The target is a DNA-binding response regulator from Streptomyces, or possibly one domain of it: MLGPTSECIRAQTCCLSRWQRRYRENYLERISRLQHAGAMADLSQRDYERMLDIAVAVLESRTPESMWHLVGQEILEVLHATTTIFVDLRWRERTGHTEGWAPEWVGRTPLAELVVRRMEQQHPLFRYTASGQRRPATVDEVCDRVNWLRSDCFHEAYEIYGTTRQMALPLPATGDVIRGFIMGRPGRNFTGRETSLAARLQPLLRSVDIHVREMRRLAGADEGHGEPTDPATKARELGITPRELTVLNLLAQGLTAAAIARRLGISVRTVHAHLNGLYRKLETHDRLSTVLLAEDLGLTLPPAKGAHPRSP

The starting design is a 64-residue minibinder: MIYHVTISKYKKLPDGSLEPISADFRNIDVDNEAELERKADELRDFYESVLDPEKYDFEIEFER

Predicted complex (target, then binder):
């Protein structure tokens, strides 16, 4: 069902009166100008300021757990949620990491027990995130409403936290890893605006996730994940074509699109088409975030020391 | 023997209670109880070294 999203407004060209058609055309022109000003077409000035505040707070933080604490609090406020968990779990092996955020009225149920129980129950948003889906989605979008209300997942969440609605905000991961946020709230469902805002937040949260994992690695807090798969296998899991992987690796070496085009004997337009495919598949919007994510996911050869310098 | 290991982390609140904040999940493969105890000691030592005891506490659980 199409909601009142900007996509719906932009694409809608039929079944309008002459007056409504003229109004919609003016509105679409305004939306197009806002999109040109950045990927922030649905964000208010206040939303933009909140995203900047998150980025600054993370950069000023001294410890990985402080960084996630700040992010968790902001996610609750921005998306009007009362609970959230971050999960980075290898499903079949039961290895990984999770963090939880809730107001002080939330019970003292151990987070680890909760997460294990949701995995055993095959929670619909855990399954959605594990399927490789990247778009934020509410539980009502991925599970029949009646079946959800009958589920143990719903009743336990309601009894413990008072929440009745949930939303997933996936982050990039391989097909056997669940990585992302699952959040809950009482009362009304998350709106189309809130899911769109979650989609706008994904690049920031992805960058924070990469940063936190690097900080933990440097601090010696070893993760339970084994040796990474080779780049070609990782690329296949993410739907990245061999040509896109080649372009990605040349991009990571610092070559411009023109240099890549000359190297591969293809047009610059063709290189940009591959880059757009990579951006879509990795859900990034610029070269730096794409290269950093690709390196983290094991899609590239490791760069020389200093490719990602850290300031004290 | 493969054990499922859960390391639960807590924030110490002013009233002396503990607030669960995060958990790590991993598996270990050990041959006997002596190896399990040695691994448990190593994990405890590591988390004691990286967590500020004034602010945080942790718990390590092993399950087959």
């Amino acid at each position: 069902m199409l909601g009142p999203t900007s996509e719906c407004i932009r694409a809608q060209t039929c079944c309008l009166s002459r007056w409504q058609r003229r109004y919609r055309e003016n509105y679409l022109e305004r939306i197009s100008r806002l999109q040109h000003a950045g990927a922030m077409a649905d964000l208010s000035q206040r939303d933009y300021e909140r995203m900047l505040d998150i980025a600054v707070a993370v950069l000023e933080s001294r410890t990985p757990e402080s960084m996630w604490h700040l992010v968790g609090q902001e996610i609750l406020e921005v998306l009007h949620a009362t609970t959230t968990i971050f999960v980075d779990l290898r499903w079949r092996e039961r290895t990984g990491h999770t963090e939880g955020w809730a107001p002080e009225w939330v019970g003292r149920t151990p987070l680890a027990e909760l997460v294990v129980r949701r995995m055993e129950q095959q929670h619909p948003l855990f399954r959605y995130t594990a399927s490789g889906q990247r778009r934020p989605a509410t539980v009502d979008e991925v599970c029949d409403r009646v079946n959800w209300l009958r589920s143990d997942c719903f009743h336990e969440a309601y009894e413990i936290y008072g929440t009745t609605r949930q939303m997933a905000l996936p982050l990039p991961a391989t097909g056997d890893v669940i990585r992302g946020f699952i959040m809950g709230r009482p009362g009304r469902n998350f709106t189309g605006r809130e899911t769109s805002l979650a989609a706008r937040l994904q690049p920031l949260l992805r960058s924070v996730d990469i940063h936190v994992r690097e900080m933990r690695r440097l601090a010696g807090a070893d993760e339970g994940h084994g040796e990474p798969t080779d780049p070609a296998t990782k690329a296949r899991e993410l739907g990245i074509t061999p040509r896109e992987l080649t372009v990605l690796n040349l991009l990571a070496q610092g070559l411009t699109a023109a240099a890549i085009a000359r190297r591969l004997g293809i047009s610059v337009r063709t290189v940009h088409a591959h880059l757009n495919g990579l951006y879509r598949k990795l859900e990034t919007h610029d070269r730096l975030s794409t290269v950093l994510l690709a390196e983290d996911l094991g899609l590239t050869l490791p760069p020389a020391k200093g490719a990602h310098p850290r300031s004290p | 023997m493969i054990y499922h290991v859960t390391i639960s982390k807590y924030k110490k609140l002013p009233d002396g209670s503990l607030e669960p904040i995060s958990a790590d999940f991993r598996n270990i493969d050990v041959d006997n109880e002596a190896e399990l105890e040695r691994k448990a000691d190593e994990l405890r030592d590591f988390y004691e070294s990286v967590l500020d005891p004034e602010k945080y506490d942790f718990e390590i659980e092993f399950e087959r």

The binder's second strand lies along the target's R94 to G100 strand, with binder I21, A23 and F25 hydrogen-bonding backbone to backbone with target G100, T98 and G96. Beside it, binder P20 rests on the target's R108 to P110 loop.

Every structure and binding outcome here is a computed prediction, and none comes from an experiment. Each mutant is compared with the parent sequence, the best design up to that point.

## Mutant 1

Could you say whether Y10->I/A23->M favours binding? No, the prediction is strongly unfavourable, with no reliable pose. The binder's Y10, on its first strand, has no lasting target contact, while A23 pairs with target T98 and touches A112. Either edit, or the combination, could be responsible.

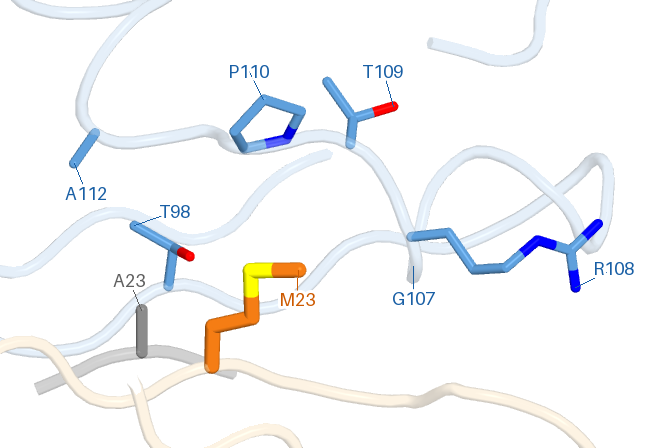
A23->M near target T98, P110 and A112, with the old side chain gray, the new one orange and target residues blue. Only one of the repeated predictions is pictured each time, with dashes for its possible hydrogen bonds; the description keeps to bonds found in a majority of the models.

## Mutant 2

Can F25->M be regarded as beneficial? No, it is predicted to be highly detrimental, leaving no dependable complex. The binder's F25 ring sits against target L89, T95, G96 and A112. Methionine is also hydrophobic, but slimmer and more flexible, and may anchor this small interface less firmly.

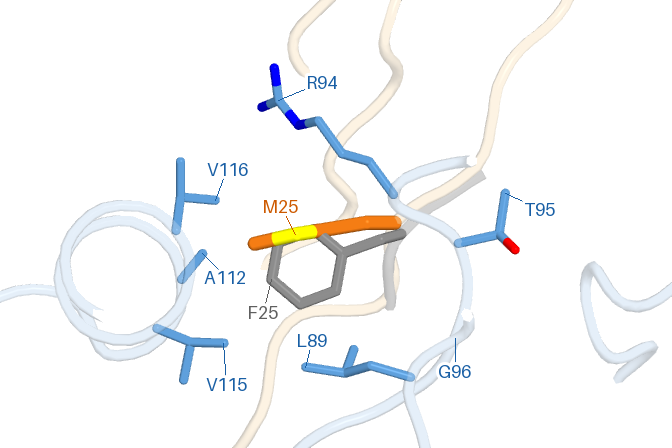
F25->M on the parent's pose, near target L89, T95, G96 and A112.

## Mutant 3

Is P20->F deleterious? Yes, severely so in the prediction, which settles on no convincing pose. The binder's compact proline fits against target R108 and P110. An aromatic ring may crowd that loop, and losing proline also frees the backbone.

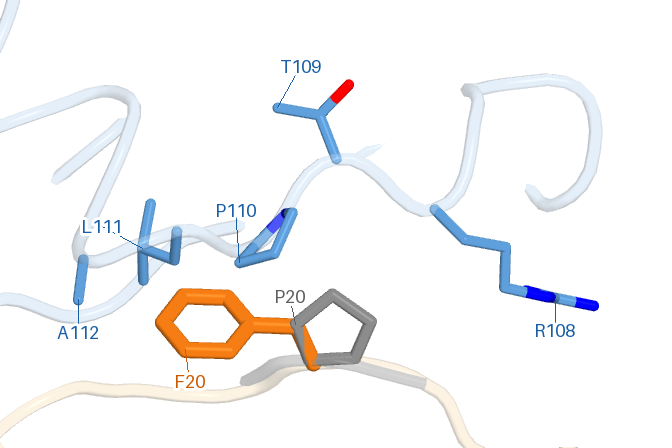
P20->F on the parent's pose, beside target R108 to A112.

## Mutant 4

Does Y10->H/S22->R/A23->L sacrifice binding strength? Yes, predicted strength falls steeply, and the pose becomes uncertain. In the parent, binder S22 touches target E99 and A23 touches A112. Arginine might complement the glutamate, but any such benefit cannot be separated from enlarging A23 and replacing Y10.

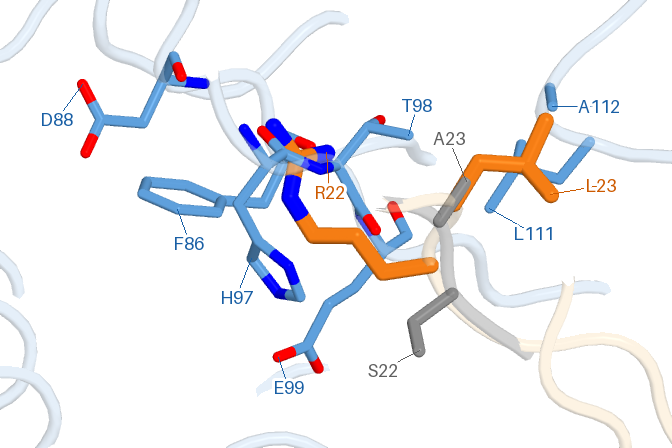
A23->L/S22->R on the parent's pose, near target H97, T98, E99 and A112.

## Mutant 5

Would you call L13->V/S22->N favourable? No, it is computed to be very unfavourable, without a credible pose. Binder L13, on the first strand, only grazes target R108, and S22 lies against E99. Such modest contacts do not explain so large a loss.

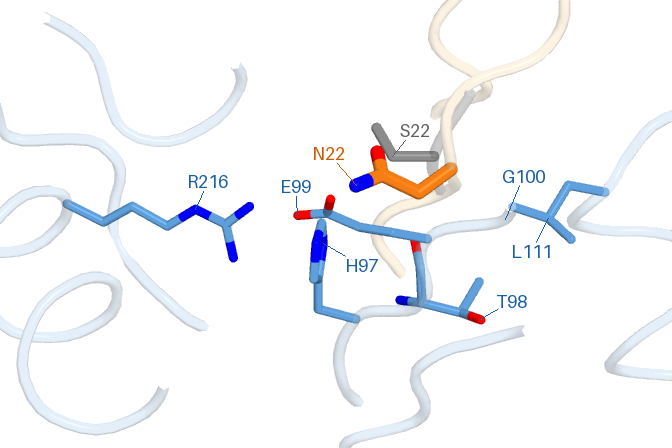
S22->N on the parent's pose, near target H97 to G100.

## Mutant 6

Can A23->M/E63->Q be counted as beneficial? No, it is predicted to be roughly inconsequential, and the parent sequence stays. Binder M23 keeps its backbone pairing with target T98 and reaches R108, T109 and P110, while Q63, on the third strand, gives up a faint touch on R94.

The pose shifts: binder P20 gains target E104 and G107, but I21 loses its bond to G100 and F25 leaves L89. Gains and losses seem to cancel. Since methionine can be accommodated here, mutant 1 may owe something to losing Y10.

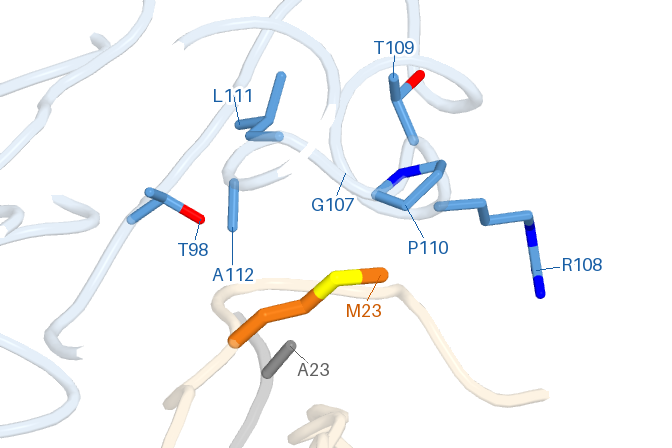
A23->M beside target T98 and R108 to P110.

## Mutant 7

Is A23->S/D24->L deleterious? Yes, heavily so by prediction, with no trustworthy pose. Leucine cannot replace the hydrogen bond from binder D24 to target H97, and serine puts a hydroxyl where alanine meets A112. Either could matter.

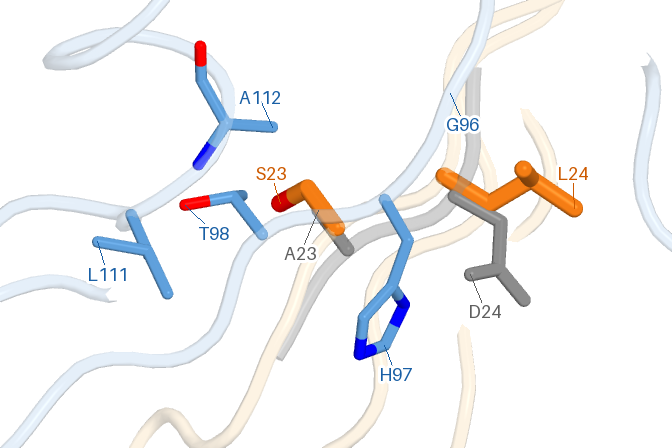
A23->S/D24->L on the parent's pose, near target H97, T98 and A112.

## Mutant 8

Does S8->N/K11->R/R26->F sacrifice strength? No, predicted strength improves, and this mutant becomes the parent sequence. Binder S8 only brushed target A112, whereas N8 lies against P110 and A112 and hydrogen-bonds to the backbone of L111 and A112. An amide suits the exposed backbone where a helix begins.

Binder R11 reaches target H308, where lysine had no steady partner. F26 rests on T229 and D230, replacing arginine's glancing contacts with R94, T95 and E223. As the pose shifts, binder T6, Y10 and A23 also meet target A112, P110 and L111, respectively. The interface broadens, though no single edit can claim the gain.

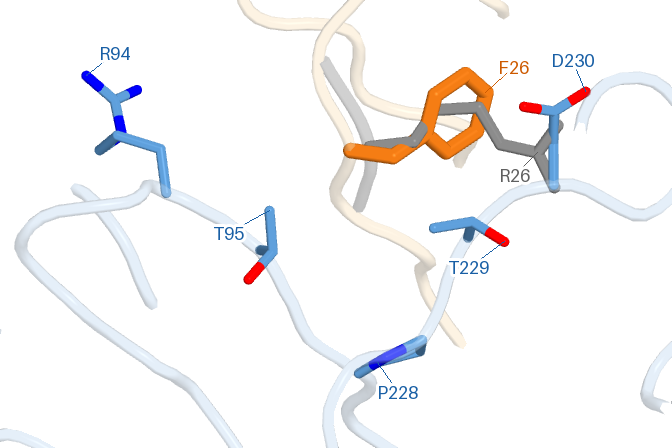
R26->F, with the old binder laid onto the new pose, near target R94, T95, T229 and D230.

## Mutant 9

Could you say whether F25->A is favourable? No, it is modelled as sharply unfavourable, and no clear pose survives. Binder F25 now covers target L89, T95, G96, T98, A112 and V115. A methyl group probably leaves too much of that patch empty.

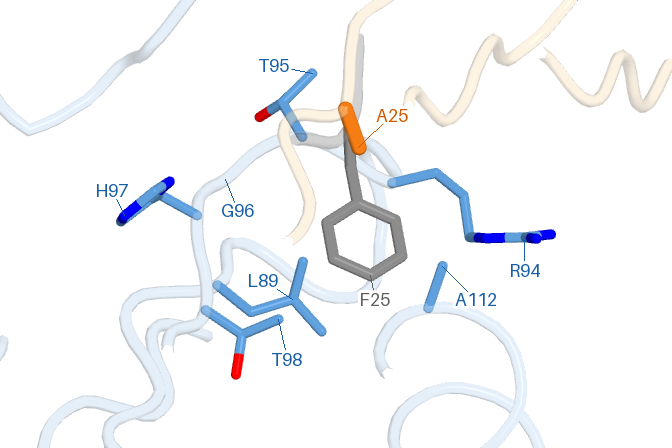
F25->A on the parent's pose, near target L89, T95, T98 and A112.

## Mutant 10

Can P20->N/K39->M/E61->L be regarded as beneficial? No, it is predicted to be detrimental. Binder N20 hydrogen-bonds to the backbone of target T109 but loses proline's contacts with R108 and P110. On the binder's helix, M39 relieves a like-charge approach to target R236, yet forfeits a salt bridge to D230 and a hydrogen bond to T233. Position 61 has no steady contact either way.

Binder E42 and F46 gain target P242 and T246, but T6 loses A112, and N8 loses P110 and its bond to L111. The looser hold around the loop may outweigh the gains.

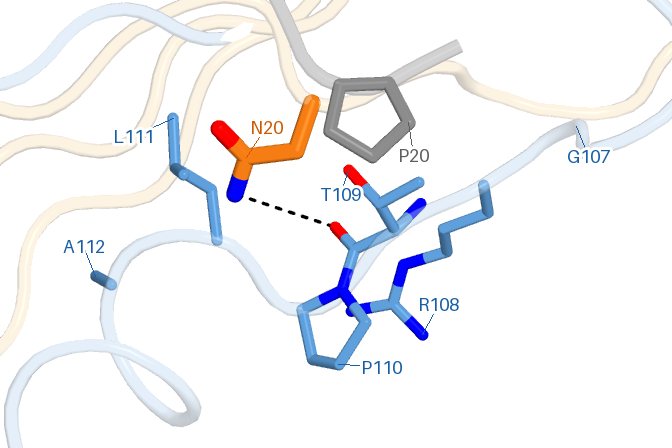
P20->N beside target R108 to L111.

## Mutant 11

Is D24->L/N27->Q deleterious? Yes, the predicted damage is large, and the pose is unresolved. Binder D24 again loses its bond to target H97, and the longer glutamine may disturb N27's bond to the E93 backbone. Sharing D24->L with mutant 7 casts suspicion on that edit without isolating it.

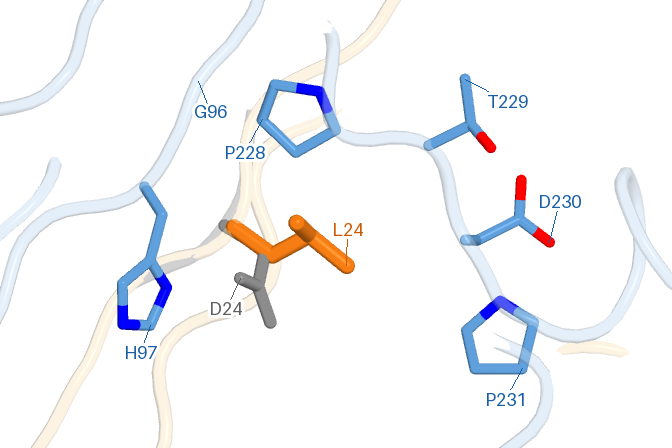
D24->L on the parent's pose, near target G96, H97 and D230.

## Mutant 12

Does F25->M/S49->N sacrifice strength? No, computed strength improves, giving a new parent sequence. Binder M25 keeps the backbone bond to target G96 and contacts with T95, A112 and V115, but drops L89 and T98. On the binder's helix, S49 only skimmed the target, while N49 nestles against T246 and L264 and bonds through its backbone to R263.

Binder E42 and F46 gain target P242 and T246, and H4 trades packing on R94 for a bond to its backbone. N8 loses its packing on A112, and N27 its bond to E93. Why does methionine fare differently than in mutant 2? Perhaps the broader interface depends less on the ring, but the edit is not shown to help by itself.

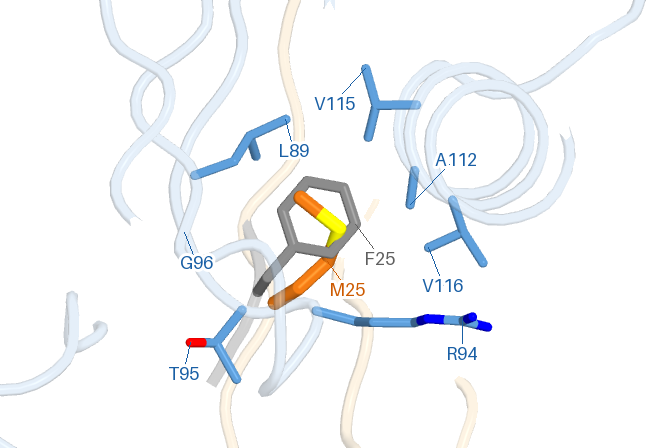
F25->M near target L89, T95, A112 and V115.

## Mutant 13

Would you call N27->R favourable? No, the prediction is unfavourable. Where binder N27 lightly touched target E93 and T95, arginine presses on both and forms a salt bridge with E93. The pose shifts, bringing binder P20 onto target T109 and P110 and K39 into a salt bridge with D230. However, H4 loses its bond to R94, and E42 and F46 leave P242 and T246. The new charge pairs apparently do not repay that loss.

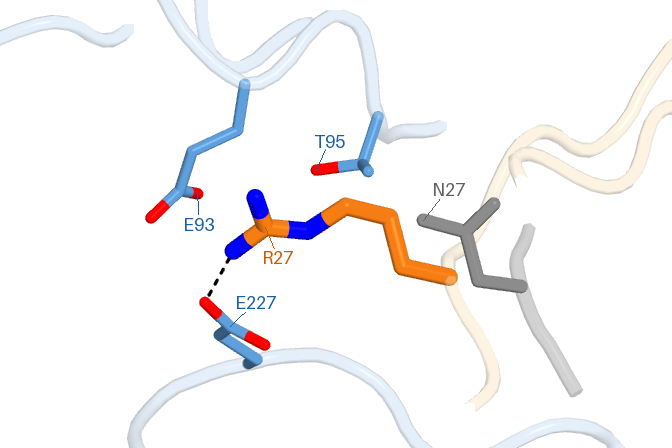
N27->R near target E93, T95 and E227.

## Mutant 14

Can R11->K/N27->F be counted as beneficial? No, it is expected to be gravely detrimental, with no well-defined pose. In this parent, binder R11 just skims target G306, and N27 skims E93 and T95. A bulky ring may suit that polar edge poorly, but these light contacts leave the cause unclear.

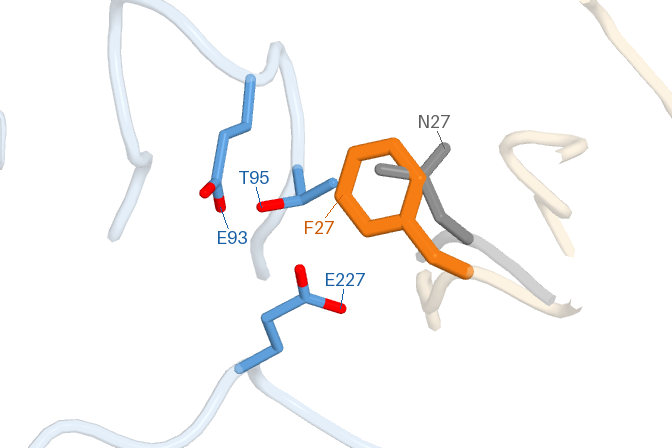
N27->F on the parent's pose, near target E93, T95 and E227.

## Mutant 15

Is E19->L deleterious? No, it is predicted to be advantageous, and it is carried forward. Binder E19, on the second strand, made only fleeting contact with target A102 and W105. Leucine lies against E104, and neighbouring binder P20 gains target T109 and P110. Removing a negative charge near a glutamate, while adding nonpolar surface, plausibly helps the strand settle.

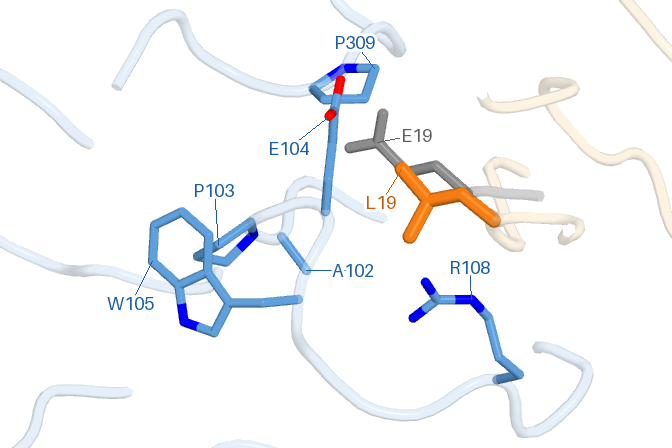
E19->L near target A102, E104 and W105.

## What the target wants

The best design is mutant 15, carrying S8->N/K11->R/E19->L/F25->M/R26->F/S49->N: MIYHVTINKYRKLPDGSLLPISADMFNIDVDNEAELERKADELRDFYENVLDPEKYDFEIEFER

It is predicted to bind far better than the starting design, with a confidently modelled interface.

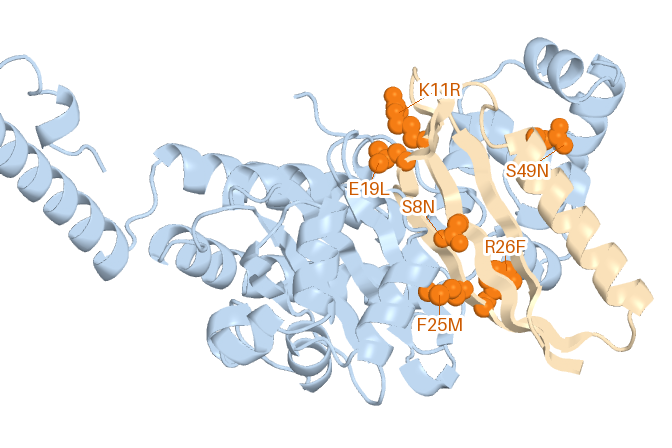
The final complex, with the target pale blue, the binder pale orange and side chains changed from the start as orange spheres.

The predictions favour a binder whose I21, A23 and M25 pair with the target's G96 to G100 strand. Position 25 needs a sizeable hydrophobic side chain against A112 and V115, with methionine accepted only in the broader interface. Alanine suffices at 23, and D24 provides a polar partner for target H97.

Along the target's loop, they favour leucine at 19 against E104 and proline at 20 against R108 to L111. N8, bonding to the L111 and A112 backbone, arrives together with R11 at H308 and F26 at D230, so their individual worth is unknown. The binder's helix adds a further surface, with F46, N49 and V50 gathered around target T246.

They disfavour alanine at 25, phenylalanine at 20 and arginine at 27. Replacing Y10, S22 or D24 also fares badly, though only ever alongside other edits. Above all, they discourage gaining a local contact at the expense of the strand pairing or the helix's seat on the target.